The target is a thioredoxin-like fold domain-containing protein from a Chloroflexota bacterium.

Target sequence: MDMFGDFQCPACGEFARTIEPMFMQRYVDTGKVAFVWHDYTWIGDESVTAAQAARCAGRQGQFWAYHDYLYGHQRGENAGQFSRANLEAFAGVLGLDTTAFNLCMELEPDVSAIRESLNRGLARGVEVTPSFLINGDLKIGAPPINRLAALVDAYLARSPAP

Starting minibinder sequence: QSLSEEEKREKLEVLLAELEELIEKLQRIISAPGFVPTPDDEIPYPGSPGLGANPMETDPALRTKEEIFQKLVEIAKVLQA

A model of the two together, with the target as the first chain:
Amino acid sequence: MDMFGDFQCPACGEFARTIEPMFMQRYVDTGKVAFVWHDYTWIGDESVTAAQAARCAGRQGQFWAYHDYLYGHQRGENAGQFSRANLEAFAGVLGLDTTAFNLCMELEPDVSAIRESLNRGLARGVEVTPSFLINGDLKIGAPPINRLAALVDAYLARSPAP
Amino acid sequence: QSLSEEEKREKLEVLLAELEELIEKLQRIISAPGFVPTPDDEIPYPGSPGLGANPMETDPALRTKEEIFQKLVEIAKVLQA
């Protein structure tokens, strides 16, 4: 399953806190479904800065811990909550190597990849976040967990085990 | 543990020489005829089935860029010592 998300998007944050933990436990941690994050930084400049920060954490093997931390700490949109200073402080709270993290934030090595990810989402027909590709089919918005589970279970029943 | 000024200087000379070699290596890779950048915009969740080869393991340009970044981190840590 592919997810197109923005770290400032309130609906993405609701998905990450409520549906995503159970989906990961049921389908991803059991090896049944691949889950892939795609940056779709459409809300504003702090979306790009936050996406860069998560990738900086990813260079230390902690992308998903940082991803979850950001969604647990959303406060408005483009209002300074995901300023560089705050994002660097979050890395410190998570126990990351802050010298490496802060240098990564200074260099911004992933901004082109983040903007290209947005453009690929646009070309795929993504208009809002969250959006999902489930077996190649675009779904706009987060479905209720029972509906999501029924869709995924139906695909698994038709597909041979890998 | 803090380093003496001489120890810092000696470490920095080695690290800067290694950095220069990595930059030259990257320049040779990206200047080669037929070079095409590998996309790196997908981030899979750990334990996802069907993960292909990591681009950092199979793309010499991405690997060399990461080595340059890690060298800069080493230099920054010596300066902070």
């Amino acid at each position: 399953m592919d997810m197109f998300g923005d770290f400032q998007c309130p609906a993405c944050g609701e998905f990450a806190r409520t549906i995503e933990p159970m989906f990961m436990q049921r389908y991803v941690d059991t090896g049944k479904v691949a889950f892939v994050w795609h940056d779709y930084t459409w809300i504003g400049d702090e979306s790009v800065t936050a996406a860069q920060a998560a990738r900086c954490a990813g260079r230390q093997g902690q992308f998903w811990a940082y991803h979850d931390y950001l969604y647990g700490h959303q406060r408005g949109e483009n209002a300074g909550q995901f300023s560089r200073a705050n994002l660097e402080a979050f890395a410190g709270v998570l126990g990351l190597d802050t010298t490496a993290f802060n240098l990564c934030m200074e260099l911004e090595p992933d901004v082109s990849a983040i903007r290209e990810s947005l453009n690929r989402g646009l070309a795929r027909g993504v208009e809002v976040t969250p959006s999902f590709l489930i077996n190649g089919d675009l779904k706009i918005g987060a479905p209720p967990i029972n509906r999501l589970a029924a869709l995924v279970d139906a695909y698994l029943a038709r597909s041979p085990a890998p | 543990q803090s380093l003496s000024e001489e120890e810092k200087r000696e470490k920095l000379e080695v690290l800067l020489a290694e950095l220069e070699e990595l930059i030259e290596k990257l320049q040779r890779i990206i200047s080669a005829p037929g070079f095409v950048p590998t996309p790196d915009d997908e981030i899979p969740y750990p334990g996802s089935p069907g993960l292909g080869a990591n681009p950092m393991e199979t793309d010499p340009a991405l690997r060399t860029k990461e080595e340059i970044f890690q060298k800069l981190v080493e230099i920054a840590k010596v300066l902070q010592a």

Every structure and binding outcome here is a computational prediction, not a measurement.

We begin with Pro39Phe/Leu51Ala, both in the binder's long loop. Pro39 only grazes the target's Arg120, and Leu51 has no consistent contact. Together, the substitutions are predicted to favor binding, and this design becomes our incumbent, the best so far. Phe39 lies against the target's Ser112, Ala113 and Glu116, while Ala51 stays out of contact. Covering that helix with an aromatic ring plausibly helps, though we cannot divide the credit.

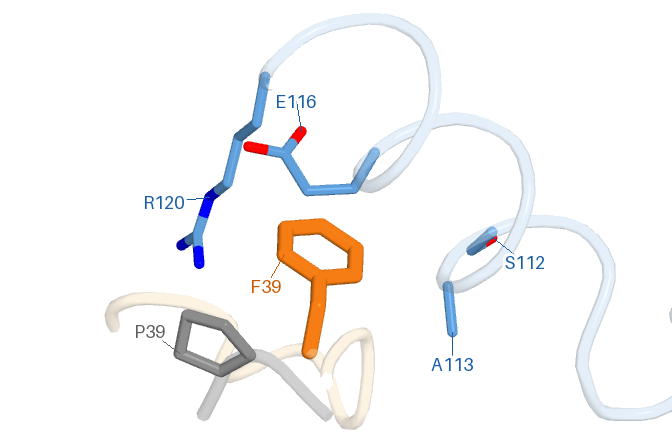
Pro39Phe near target Ser112, Ala113, Glu116 and Arg120, with the old side chain gray, the new one orange and target residues blue. In every panel, a dashed line is a polar contact in that particular model; some don't hold up in repeat predictions, and the text doesn't count them.

Next comes Asp40Asn. Asp40 makes a backbone hydrogen bond to the target's Arg55, and in the starting design it lay near the target's Asp110. The predicted interface is better than the incumbent's, so we keep Asn40. The hydrogen bond is unchanged, which suggests that the benefit comes from shedding a negative charge.

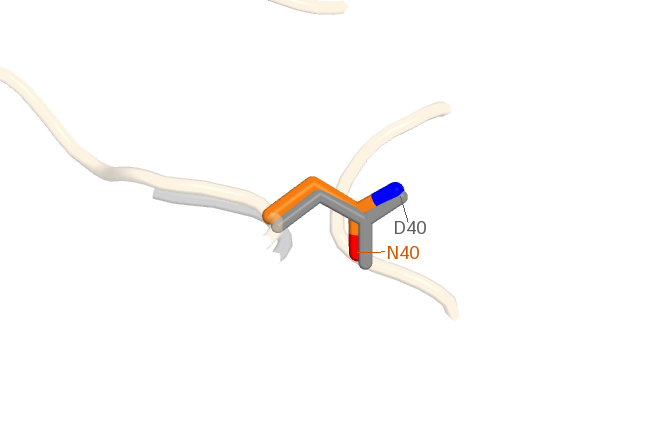
Asp40Asn, with no target residue close enough to be drawn.

Now Asn40Glu replaces that asparagine, whose contact is the backbone bond to Arg55. For this binder, the substitution is predicted to hinder binding severely, and we discard it. Glu40 keeps the bond, but the binder's neighboring Asp41 loses its own to Arg55. Again, an acid seems to suit this position poorly.

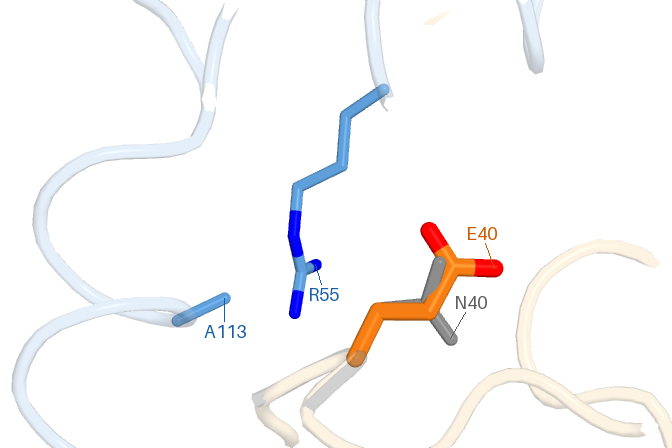
Asn40Glu beside target Arg55 and Ala113.

Further along the loop, we try Pro49Tyr. Pro49 rests on the target's Gly31, Val33 and Ala34. The predicted influence on binding is roughly neutral, so the incumbent stands. Tyr49 finds no lasting contact, while the binder's Asp41 picks up the target's Glu116. The proline's packing appears dispensable.

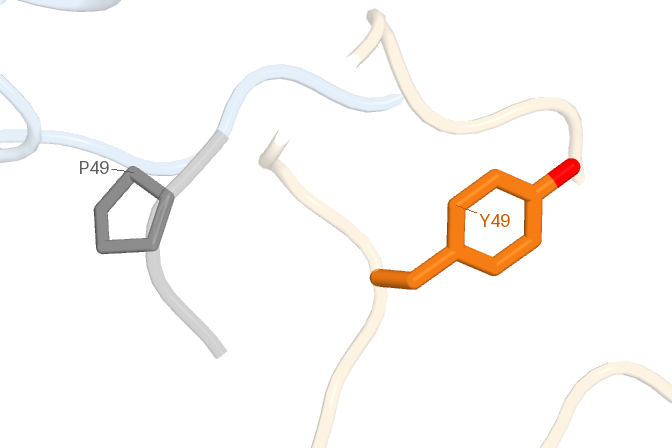
Pro49Tyr, with the old binder overlaid on the new pose and no target residue near enough to draw.

The next round is Asp41Asn. Asp41 has its backbone bond to Arg55, touches the target's Ser117 and Arg120, and forms a salt bridge with Arg120. The modelled interface is about equal to the incumbent's, and Asp41 stays. Asn41 touches Glu116 and Ser117, with neither the bond nor the bridge. Apparently this position can do without its charge.

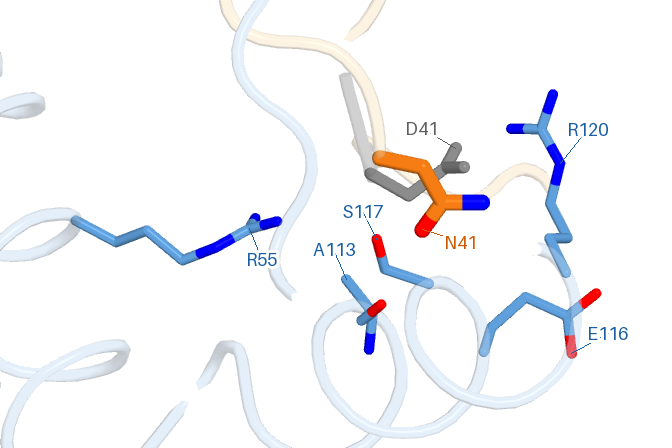
Asp41Asn among target Arg55, Ala113, Glu116, Ser117 and Arg120.

With Pro49Trp, we return to the proline lying over target Gly31, Val33 and Ala34. The substitution is computed to be about binding-neutral and is not adopted. Like tyrosine, tryptophan never settles against the target, so the extra aromatic surface seems to go unused.

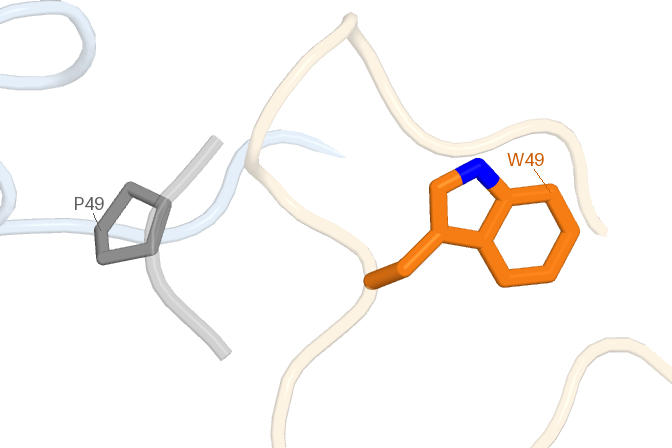
Pro49Trp, with the old binder overlaid on the new pose and no target residue within drawing range.

Then we have Pro46Ile/Ser48Val. Pro46 sits against the target's Trp64, while Ser48 touches its Ala34 and hydrogen-bonds to the backbone of its Phe35. The pair is predicted to disfavor binding strongly, and we drop it. Ile46 only brushes Trp64, Val48 makes no stable contact, and the binder's Pro49 comes away too. Valine lacks serine's hydroxyl, and isoleucine lacks proline's rigidity, so either could have loosened this stretch.

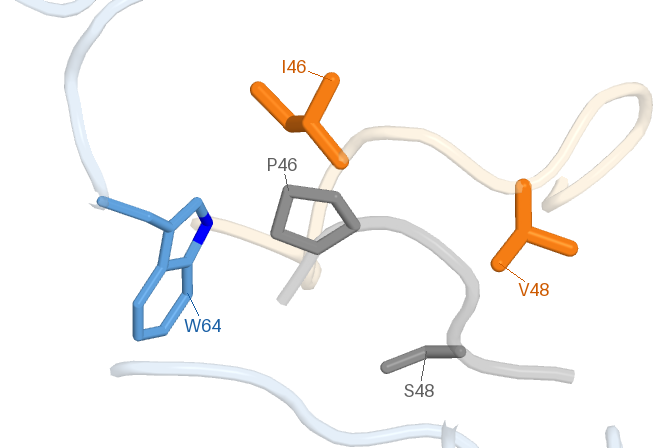
Pro46Ile/Ser48Val near target Trp64, with the old binder overlaid on the new pose.

Asp41Ile revisits the aspartate that contacts target Arg55 and Ser117 and pairs with Arg120. The predicted interface improves on the incumbent's, and we carry Ile41 forward. It retains the backbone bond to Arg55 and nestles against Ala113, Glu116, Ser117 and Arg120. Meanwhile, the binder's Glu42 now sits near the target's like-charged Asp2. Since asparagine brought no gain, the likely advantage is nonpolar packing along the helix, where even charged residues offer stretches of hydrocarbon.

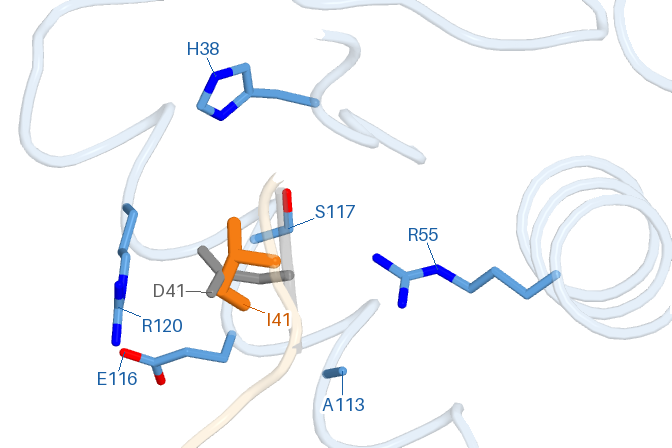
Asp41Ile among target His38, Arg55, Ala113, Glu116, Ser117 and Arg120.

We move to Tyr45Glu. Tyr45 lies against the target's Met24, Val28, Phe35 and Trp64, and its backbone hydrogen-bonds with that of Phe35. This is predicted to hinder binding greatly, so tyrosine stays. The variant yields no reliable pose, leaving no new contacts to describe. A charged group is presumably a poor substitute for a ring in such hydrophobic surroundings.

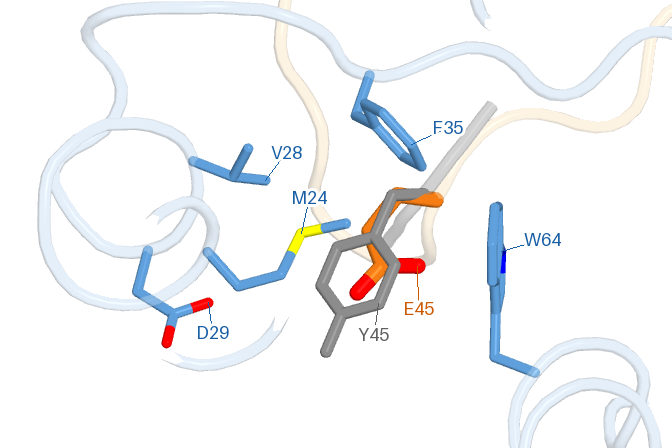
Tyr45Glu with target Met24, Val28, Asp29, Phe35 and Trp64.

Phe39Tyr adds a hydroxyl to the ring covering target Ser112, Ala113 and Glu116. Its computed effect on binding is about neutral, and we retain Phe39. Tyrosine touches the same residues, so the hydroxyl appears to be tolerated without contributing.

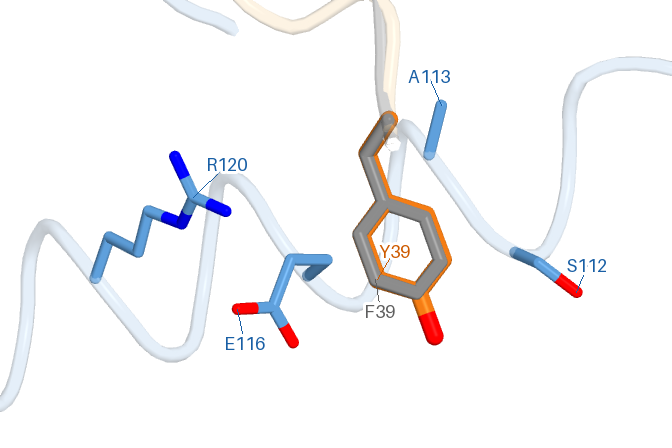
Phe39Tyr near target Ser112, Ala113, Glu116 and Arg120.

Asn40Ser/Val73Leu changes both the loop and the binder's second helix. Asn40 has its backbone bond to Arg55, and Val73 touches the target's Ala100. The predicted interface is far worse than the incumbent's, and neither substitution is kept. Ser40 preserves the bond, and Leu73 reaches target Thr99, Ala100 and Leu103. However, the binder's Glu66 and Lys77 lose their packing against target Arg59 and Thr99, respectively. The larger leucine may nudge the helix away, but serine could also be responsible.

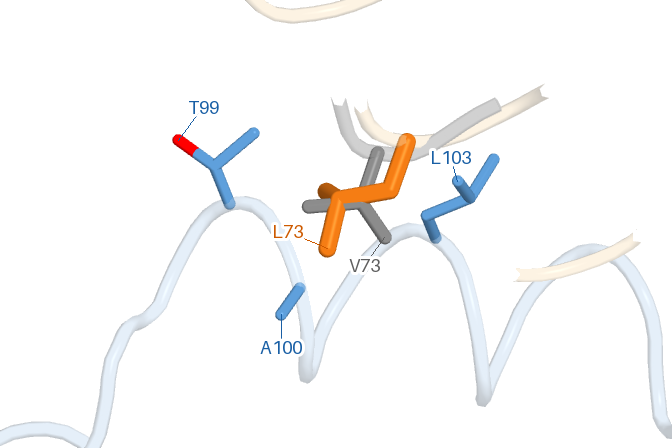
Val73Leu beside target Thr99, Ala100 and Leu103.

In Asn40Gly/Pro49Gly, we replace the asparagine bonded to Arg55 and the proline resting on Gly31, Val33 and Ala34. The combination is expected to hinder binding badly, and the incumbent remains. Gly40 keeps the backbone bond, while Gly49 loses its hold on the target. Losing those contacts was harmless earlier, so added loop flexibility is a likelier explanation, from either glycine or both.

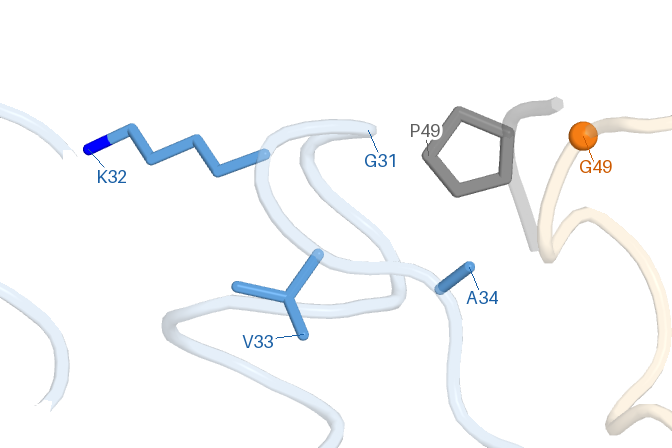
Pro49Gly with target Gly31, Lys32, Val33 and Ala34.

Next is Glu42Gln. Glu42 lies against the target's Val36 and His38, close to the negative charge of Asp2. The substitution is predicted to disfavor binding, and we leave it behind. Gln42 escapes the like charge but touches only Val36. The binder's Asn40 and Ile41 both lose their bonds to Arg55, Asn40 turns to Arg120, and Ile41 leaves Glu116. Although the binder's Phe69 gains contact with Ala100, the loop's rearrangement seems to cost more than is gained.

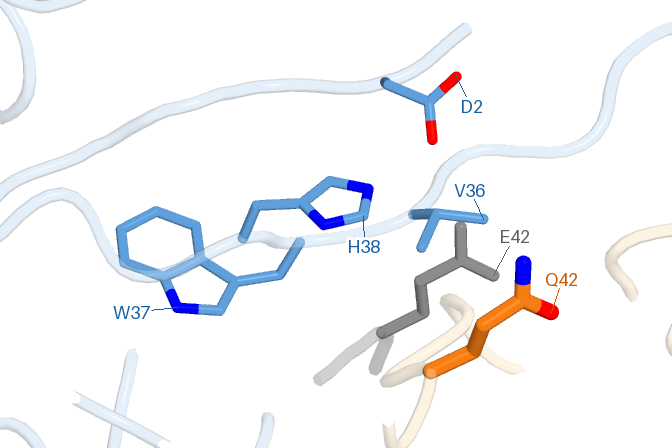
Glu42Gln near target Asp2, Val36, Trp37 and His38.

Tyr45Phe removes the hydroxyl from the ring lodged among target Met24, Val28, Phe35 and Trp64. The modelled interface falls far below the incumbent's, so we keep tyrosine. Phe45 preserves those contacts and the backbone bond to Phe35. Further back, the binder's Asn40 and Ile41 release Arg55, Asn40 bonds to Arg120, and Phe39 leaves Ala113. That shift may matter, but the local contacts do not explain why the hydroxyl does.

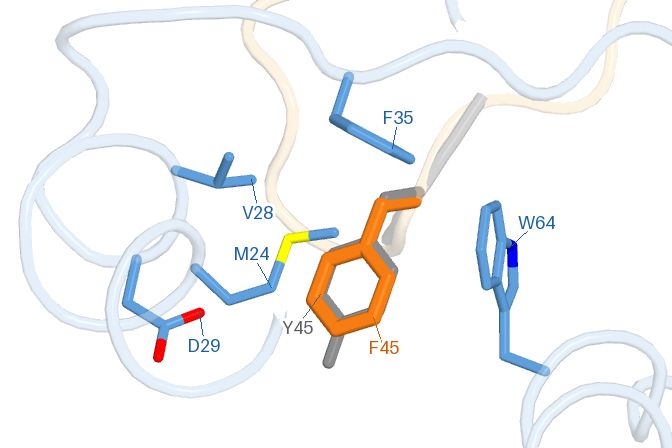
Tyr45Phe with target Met24, Val28, Asp29, Phe35 and Trp64.

Tyr45Trp puts a larger ring in place of the same tyrosine, against Met24, Val28, Phe35 and Trp64. For this binder, it is predicted to hinder binding sharply, and it is set aside. Trp45 keeps tyrosine's contacts and adds a hydrogen bond to the target's Asp29, while the binder's Glu66 stops packing against Arg59. These changes hardly account for so large a drop. With all the replacements in view, the site seems to prefer tyrosine's particular size and polarity.

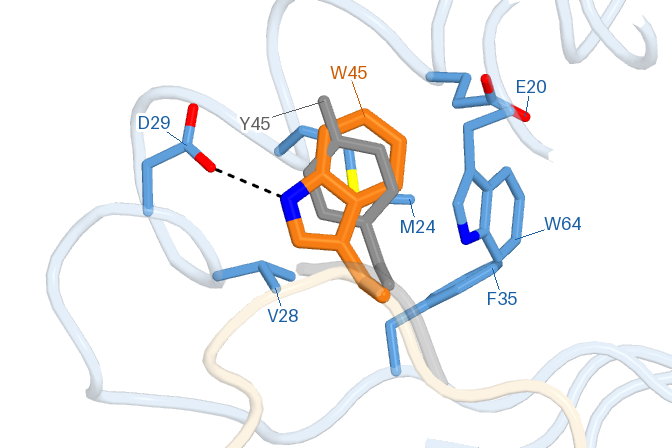
Tyr45Trp with target Glu20, Met24, Val28, Asp29, Phe35 and Trp64.

Asn40Lys brings a positive charge to the position whose backbone bonds to Arg55. Its predicted influence on binding is about neutral, so Asn40 remains. Lys40 keeps that bond, though the binder's Ile41 loses its own. As lysine is tolerated and glutamate is not, the trouble with glutamate is probably its negative charge more than its length.

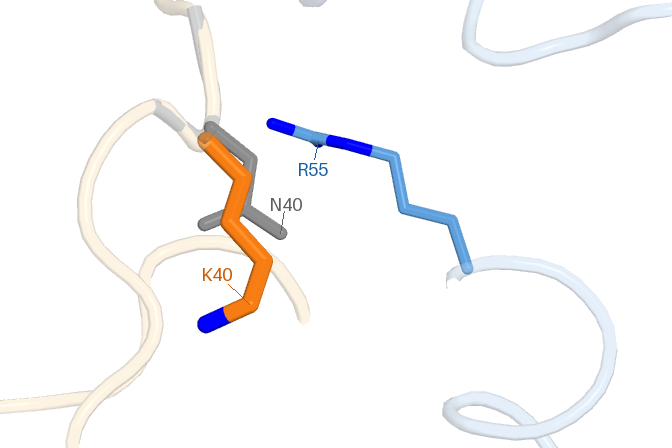
Asn40Lys beside target Arg55.

Now consider Pro44Val. Pro44 makes a backbone hydrogen bond to the target's Trp64. The predicted interface is much worse than the incumbent's, and proline stays. Val44 maintains the bond, but we see a familiar shift: the binder's Asn40 and Ile41 lose Arg55, Asn40 moves to Arg120, and Phe39 loses Ala113. The proline ring probably holds the loop in the shape those contacts require.

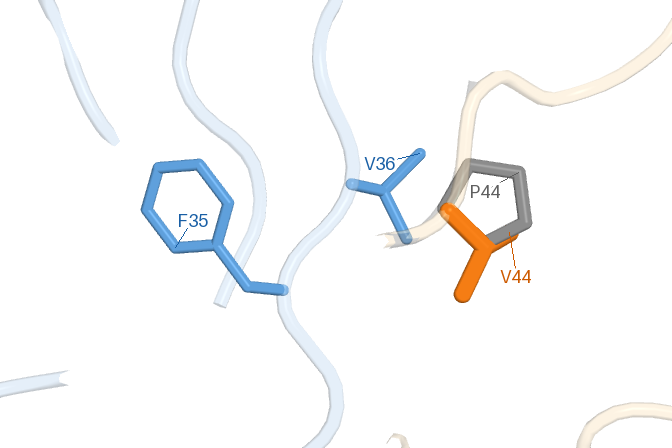
Pro44Val near target Phe35 and Val36.

The best design overall is therefore Pro39Phe/Asp40Asn/Asp41Ile/Leu51Ala. It has a confidently modelled interface and is predicted to bind far better than the starting design.

Final sequence: QSLSEEEKREKLEVLLAELEELIEKLQRIISAPGFVPTFNIEIPYPGSPGAGANPMETDPALRTKEEIFQKLVEIAKVLQA

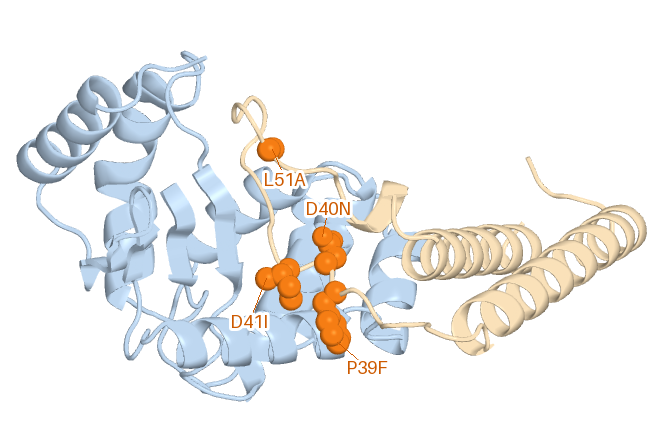
The final complex, with the target pale blue, the binder pale orange and side chains that differ from the start as orange spheres.

So what does this target want? The predictions favor a well-shaped binder loop running along its Phe35 and Trp37, held by backbone hydrogen bonds from the binder's Tyr45 and Ile43. Position 45 calls specifically for tyrosine, 44 for proline, and 42 for glutamate over glutamine. Pro46 and Ser48 are best retained, though they were only changed together. Facing the target helix from Ser112 to Arg120, the predictions favor hydrophobic isoleucine at 41 and accept phenylalanine or tyrosine at 39. Position 40 suits asparagine or lysine, while large aromatics at 49 add nothing.

The binder's second helix supplies the remaining contacts. Glu66 and Lys77 form salt bridges with target Arg59 and Asp97, Phe69 and Val73 cover the patch around target Ala100, Leu103 and Leu107, and Gln80 hydrogen-bonds to Thr99. None of these was varied alone.

The predictions argue against an acid at 40, against replacing Tyr45, and against substitutions likely to loosen the loop. They also counsel caution about judging by added contacts, since several variants gain some and still lose predicted binding.